A site built from β-strands poses a mixed chemical problem: a binder must satisfy exposed backbone groups and cover nonpolar side chains while accommodating the charges between them. On the DUF7513 domain-containing protein, the site combined valines, a leucine and an isoleucine with acidic residues and an arginine. The binder was a nanobody (VHH), numbered here sequentially along its chain. All structures and effects on binding came from computation, so they are plausible estimates rather than measurements.

Target: MSRFDKFFAGFSFRESTPDYEPGDVIEVMVTGTEGGDAVARIGDSMLRIEDAPADAVNTRVLVVVETWDEAGHRGTGTYRETVGKSAF

Starting design: EVQLVESGGGLVQPGGSLRLSCAASGRTISTRSNAWYRQAPGKGRELVAGINSSGSTLYADSVKGRFTISRDNAKNTLYLQMNSLRPEDTAVYYCAASDYNIPEELFAYERLWDYWGQGTLVTVSS

Modelled complex:
């Protein structure tokens, strides 16, 4: 089982290091806040999201990527819309 | 300011064809994603087809195999070729654009499209 899991590791999320470009629209889950901005994890990287609603944590949102540092595993983006969530 | 102007609508019999065009008025469009939406009387606006800068396309199931979206970058013009038209295709057709690269699974999120034309009416009737 574990050897089989290593065989499929090439398809797992943990091998994904995102390499977005400015202007890409992506869907992410907001996992918390930092410095007043919403943040999300995407694979091994972190996205800081400006202008998200105050209740964005634990929602899925659409974000326009503004900057992306693949080597630094981090980026910034701007909130566009909340999708697929939420409860009320 | 980006302005989108649709043309090519009209009255056509079932089984007929039309080609819709969408062009920028007075300026070159520098957009990364484009779509056609339509709105039938009394209904909400729905995605018909979309295309992005990666070349990915998506069609509504109701038009697959009958409609083709394309762009002519030299003319800054988006097209919708509509073949085998049916009465249920009767609607006002709108073109939409975004400066962002929208992945095809998100084309139906209407709020992602920042630029909209005023629409062109297509009527399919005997």
């Amino acid at each position: 089982m574990s050897r089989f899991d290593k065989f499929f590791a090439g398809f797992s999320f943990r091998e994904s290091t995102p390499d977005y470009e400015p202007g890409d629209v992506i869907e992410v889950m907001v996992t918390g806040t930092e410095g007043g901005d919403a943040v999300a994890r995407i694979g091994d990287s972190m996205l800081r999201i400006e202008d998200a609603p105050a209740d964005a944590v634990n929602t899925r949102v659409l974000v326009v990527v503004e900057t992306w540092d693949e080597a630094g595993h981090r980026g910034t983006g701007t909130y566009r819309e909340t999708v697929g969530k939420s409860a009320f | 300011e980006v302005q989108l102007v649709e043309s090519g609508g009209g009255l056509v019999q079932p089984g007929g064809s039309l080609r819709l065009s969408c062009a920028a008025s007075g300026r070159t469009i520098s957009t990364r994603s484009n779509a056609w939406y339509r709105q039938a009387p009394g209904k909400g606006r729905e995605l018909v087809a979309g295309i992005n800068s990666s070349g990915s396309t998506l069609y509504a199931d109701s038009v697959k195999g009958r409609f083709t979206i394309s762009r002519d970058n030299a003319k800054n013009t988006l097209y919708l070729q509509m073949n085998s038209l049916r009465p249920e295709d009767t609607a006002v057709y709108y073109c939409a654009a975004s400066d962002y690269n929208i992945p095809e699974e998100l084309f139906a999120y209407e709020r992602l499209w920042d630029y909209w034309g005023q629409g062109t009416l297509v009527t399919v009737s005997s």

The starting design met the site through CDR3, apart from a hydrogen bond made by Arg32 in CDR1. Each design was made from, and compared with, the best one so far, called the template. A mutation was carried forward only if it ranked higher.

## Design 1: N101S

The CDR3 mutation N101S ranked far lower. The backbone of Asn101 had hydrogen-bonded to the backbone of target Gly23 and Val25, and the mutant could not be placed reliably on the target. Serine has the same backbone groups, so those bonds alone did not explain the loss.

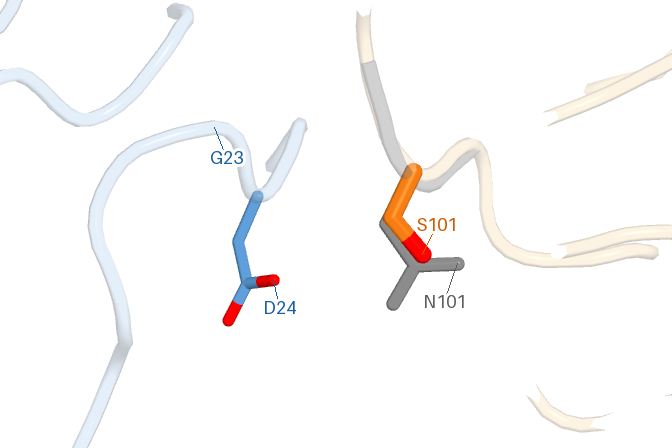
N101S overlaid on the template's pose near target Gly23 and Asp24, with the old side chain gray, the new one orange and target residues blue. Throughout, dashed lines are the polar contacts of just the one model drawn; the text follows the consensus of the predictions, so the two can differ.

## Design 2: Y109S

Y109S, in CDR3, gave a predicted loss. Tyr109 had rested against target Leu62 and Val83, and with serine the binding mode became uncertain. A small polar side chain probably could not cover this nonpolar pair as the ring had.

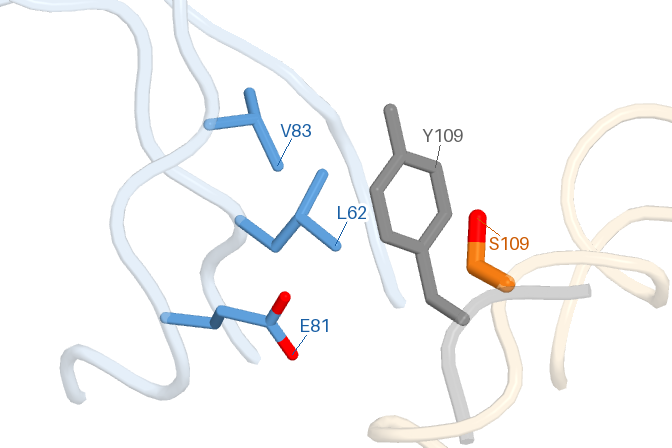
Y109S with target Leu62, Glu81 and Val83.

## Design 3: D114W

Predicted affinity decreased sharply with D114W. Asp114 in CDR3 had formed a salt bridge with target Arg80, and no dependable complex emerged for the mutant. Loss of the charge pair was a likely cause, although the bulk of tryptophan may have contributed.

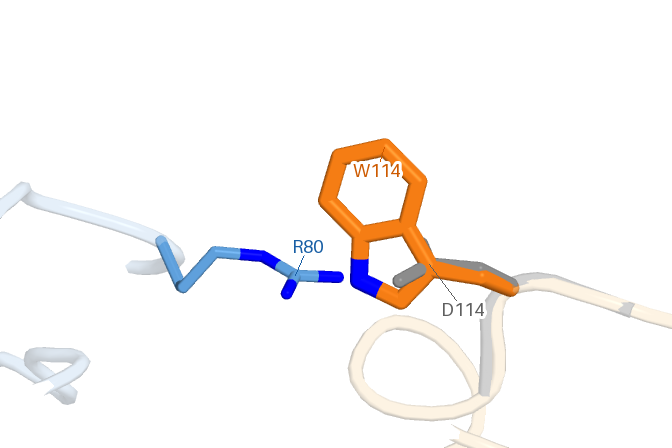
D114W overlaid on the template's pose, with target Arg80.

## Design 4: L106N

L106N was predicted to be harmful. Leu106 in CDR3 had lain against target Leu62, whereas the asparagine variant had no well-defined placement. The two side chains are similar in size, suggesting that a polar amide was a poor partner for the target's leucine.

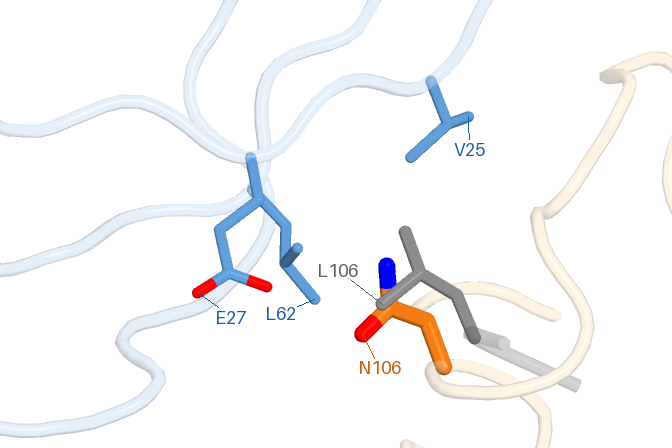
L106N with target Val25, Glu27 and Leu62.

## Design 5: P103G

A large predicted loss followed P103G. Pro103 in CDR3 had contacted target Val25, and the mutant's position on the target was unresolved. Glycine removes the nonpolar ring and frees the backbone, and either effect could have been responsible.

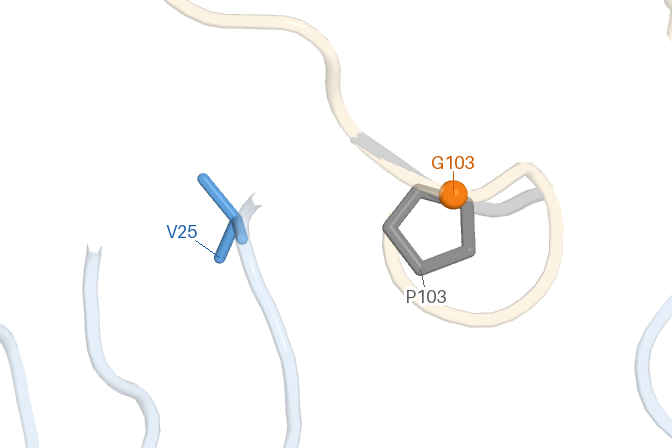
P103G with target Val25.

## Design 6: I102D

I102D ranked far below the template. Ile102 in CDR3 had only grazed target Val25, yet aspartate left no credible binding mode. So light a contact hardly explained the result; the isoleucine may have helped shape the loop, or a charge may have been costly near nonpolar surface.

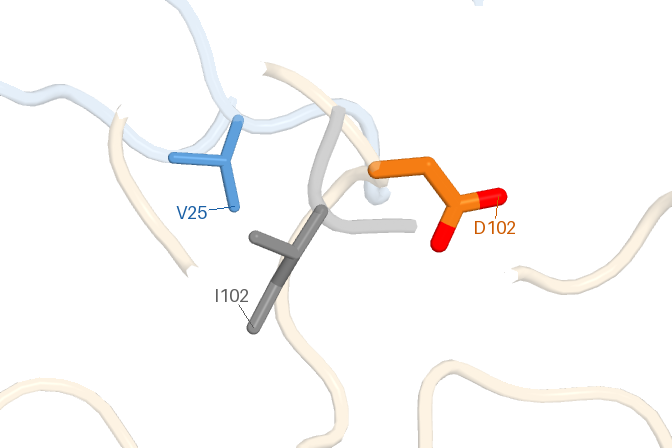
I102D overlaid on the template's pose, with target Val25.

## Design 7: I102L

I102L ranked lower. In place of the marginal contact between Ile102 and target Val25, there was again no reliable complex to inspect. Leucine cost less than aspartate had, suggesting that both nonpolar character and the β-branched shape of isoleucine mattered.

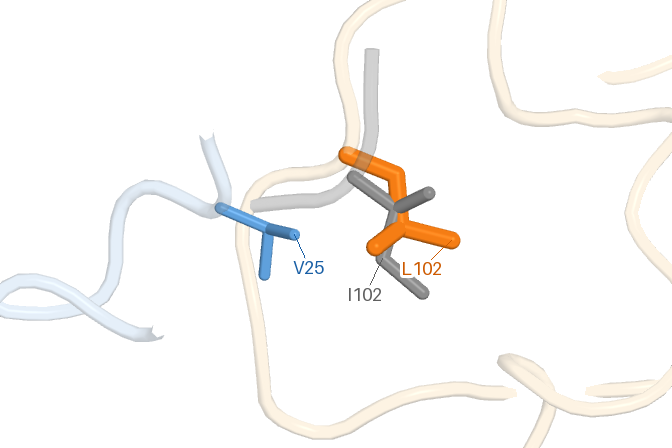
I102L with target Val25.

## Design 8: Y100W

With Y100W in CDR3, predicted affinity decreased. Trp100 lay against target Gly23, Val25 and Val64, just as Tyr100 had. The contacts therefore offered no explanation, though the larger ring may have fitted the same surface less well.

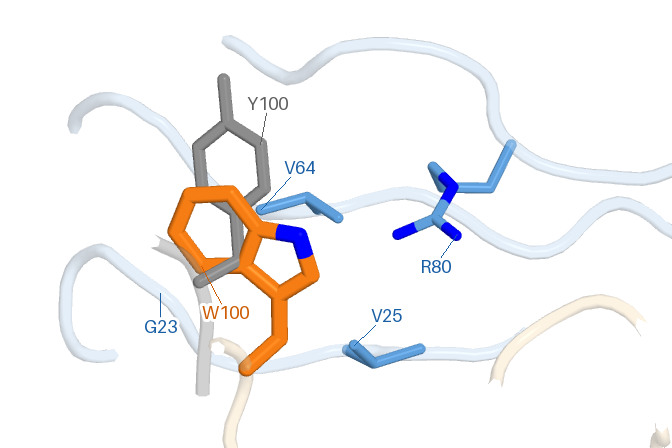
Y100W with target Gly23, Val25, Val64 and Arg80.

## Design 9: L112E

L112E was predicted to be very harmful. Leu112 in CDR3 had packed against target Val25, Leu62 and Arg80, and the mutant could not be positioned with confidence. Any attraction between glutamate and that arginine was presumably outweighed by the cost of placing a charge against nonpolar side chains.

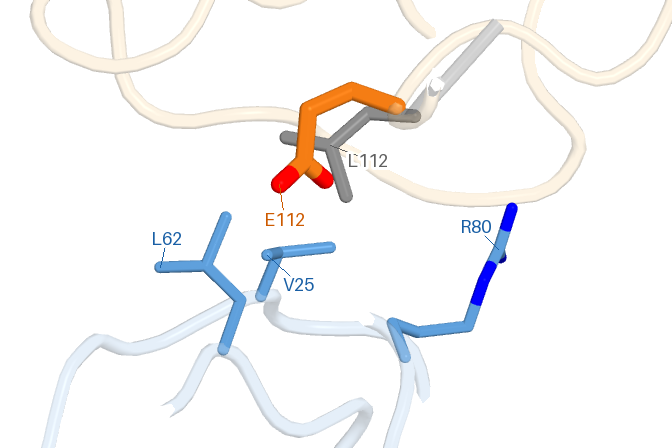
L112E overlaid on the template's pose, with target Val25, Leu62 and Arg80.

## Design 10: D99I

D99I ranked higher, and this design became the template. Neither Asp99 nor Ile99 in CDR3 made a persistent contact with the target, so the interface did not account for the gain. Replacing a charge with a β-branched nonpolar residue may have favored the loop's bound conformation.

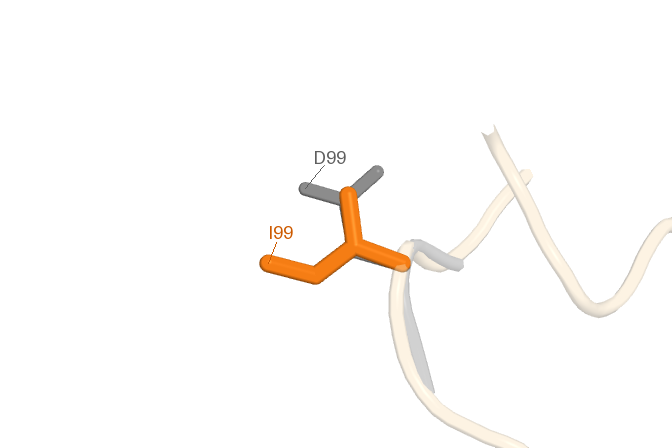
D99I, with no target residue close enough to be drawn.

## Design 11: R32F

The CDR1 mutation R32F produced a predicted loss against the new template. Arg32 had hydrogen-bonded to the backbone of target Pro22, while Phe32 made no lasting contact. The phenyl ring has no hydrogen-bond donor, which probably explained the difference.

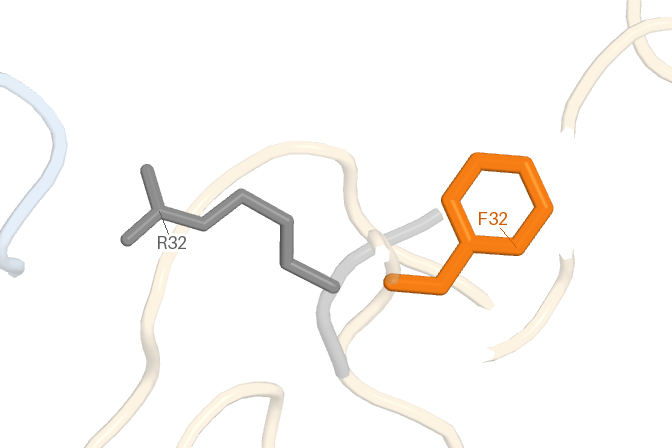
R32F with the template overlaid on the new pose and no target residue close enough to be drawn.

## Design 12: R32N

R32N was predicted to be harmful. The bond to the backbone of target Pro22 disappeared, and Asn32 found no steady partner on the target. Asparagine can donate hydrogen bonds but is short, so the two substitutions together suggested a need for both a donor and reach.

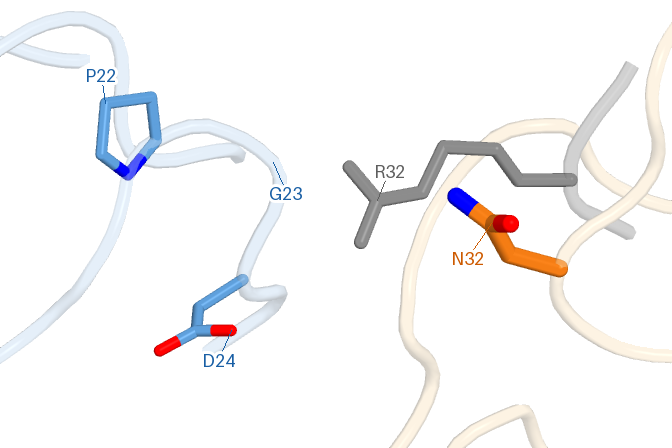
R32N with target Pro22, Gly23 and Asp24.

## Design 13: R111V

Predicted affinity increased greatly with R111V, which joined D99I in the template. Like Arg111, Val111 in CDR3 made a backbone hydrogen bond to target Arg80 and lay against target Glu81. The change appeared elsewhere, as binder Leu106 gained contacts with target Val25, Ile26 and Glu27. Valine is compact and favors an extended backbone, so it may have let the loop settle more closely onto the strand.

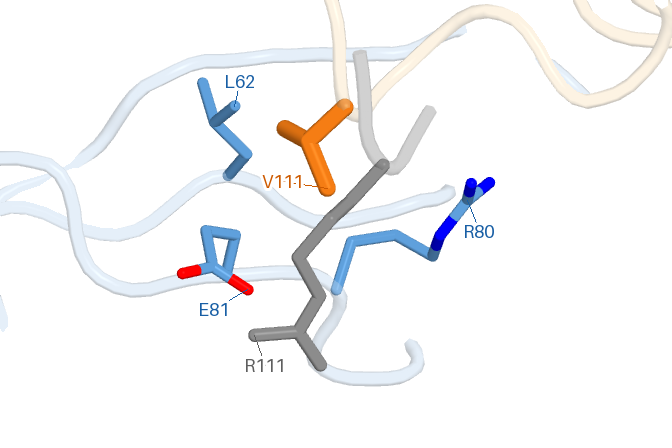
R111V with target Leu62, Arg80 and Glu81.

## Design 14: N101H

N101H was predicted to be harmless, ranking about level with the template, and was not kept. His101 preserved the backbone pairing with target Gly23 and Val25 but lacked the hydrogen bond that Asn101 made to target Asp24 in this template. That bond thus seemed dispensable. Serine's much poorer result could have reflected its smaller size or the earlier template in which it was tested.

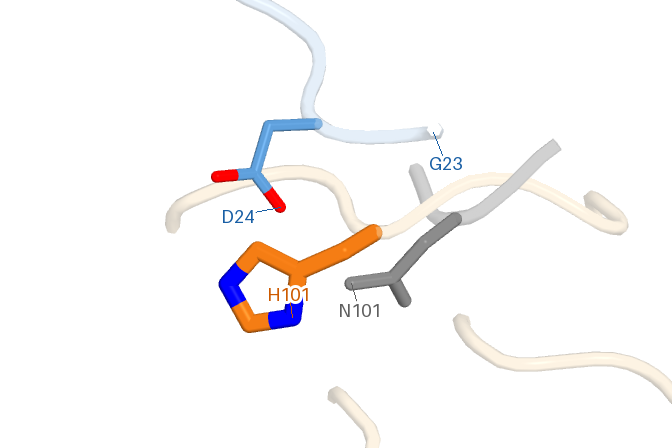
N101H with target Gly23 and Asp24.

## Design 15: T31L

T31L left predicted affinity essentially unchanged, and the template was retained. Neither Thr31 nor Leu31 in CDR1 engaged the target consistently, as expected of a position outside the interface.

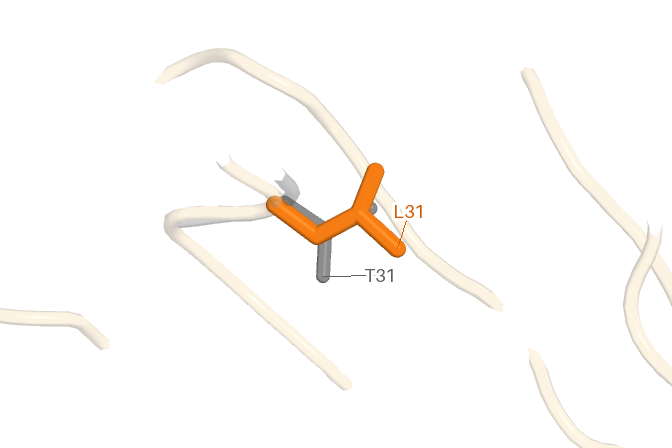
T31L, with no target residue close enough to be drawn.

## Design 16: L106A

L106A brought a large predicted loss. Leu106 had covered target Val25, Ile26, Glu27 and Leu62, of which Ala106 reached only Leu62. The hydrogen bonds from binder Asn101 to target Asp24 and from binder Tyr109 to target Glu27 also vanished, and binder Leu112 traded contact with target Leu62 for Arg80. Together with L106N, this suggested that a sizeable nonpolar residue here held the surrounding interface in place.

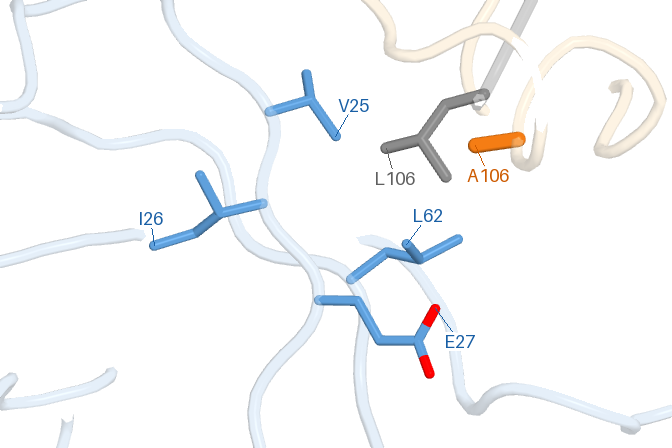
L106A with target Val25, Ile26, Glu27 and Leu62.

## Design 17: N52T

N52T, in CDR2, ranked far lower. Neither Asn52 nor Thr52 touched the target steadily, but other contacts shifted. Binder Arg32 lost its bond to the backbone of target Pro22, and binder Ile102 lost its contact with target Val25. Meanwhile, binder Tyr100 gained packing against target Arg80, and binder Asn101 against target Gly23 and Asp24. Asn52 may have acted indirectly, by supporting the neighboring loops.

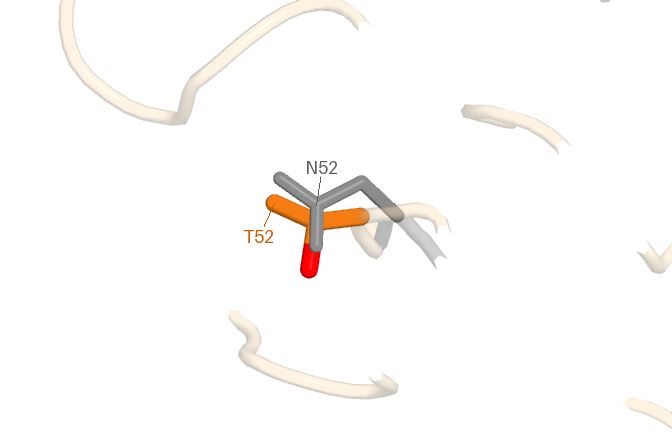
N52T with the template overlaid on the new pose and no target residue close enough to be drawn.

## The final design

The best design was D99I+R111V. It ranked far higher than the start, and its interface was predicted with moderate confidence.

Final design: EVQLVESGGGLVQPGGSLRLSCAASGRTISTRSNAWYRQAPGKGRELVAGINSSGSTLYADSVKGRFTISRDNAKNTLYLQMNSLRPEDTAVYYCAASIYNIPEELFAYEVLWDYWGQGTLVTVSS

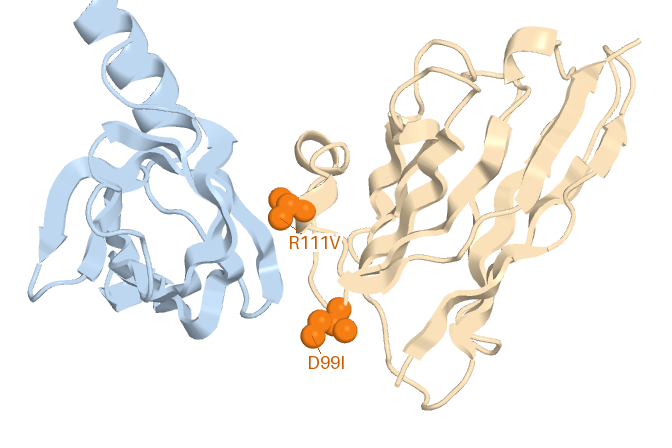
The final complex, with the target pale blue, the binder pale orange and the side chains changed by D99I+R111V as orange spheres.

## What the target wanted from a binder

The predictions favored a CDR3 that paired its backbone with target Gly23 and Val25 through binder position 101 and covered the surface around target Val25 and Leu62 with nonpolar side chains. Binder Ile102, Pro103, Leu106 and Leu112 supplied that cover, extended by the rings of Tyr100 and Tyr109. The preferred polar anchors were an acid at binder position 114 for target Arg80 and a long donor at binder position 32 for the backbone of target Pro22. Within the binder, β-branched nonpolar residues were favored over the original charges at 99 and 111, and either asparagine or histidine served at 101.

The predictions argued against making the binder's nonpolar contacts smaller, polar or charged, and against tryptophan at 100 or 114 and serine at 101. Even the modest changes I102L and N52T were disfavored, so having little or no contact with the target did not make a position safe to mutate.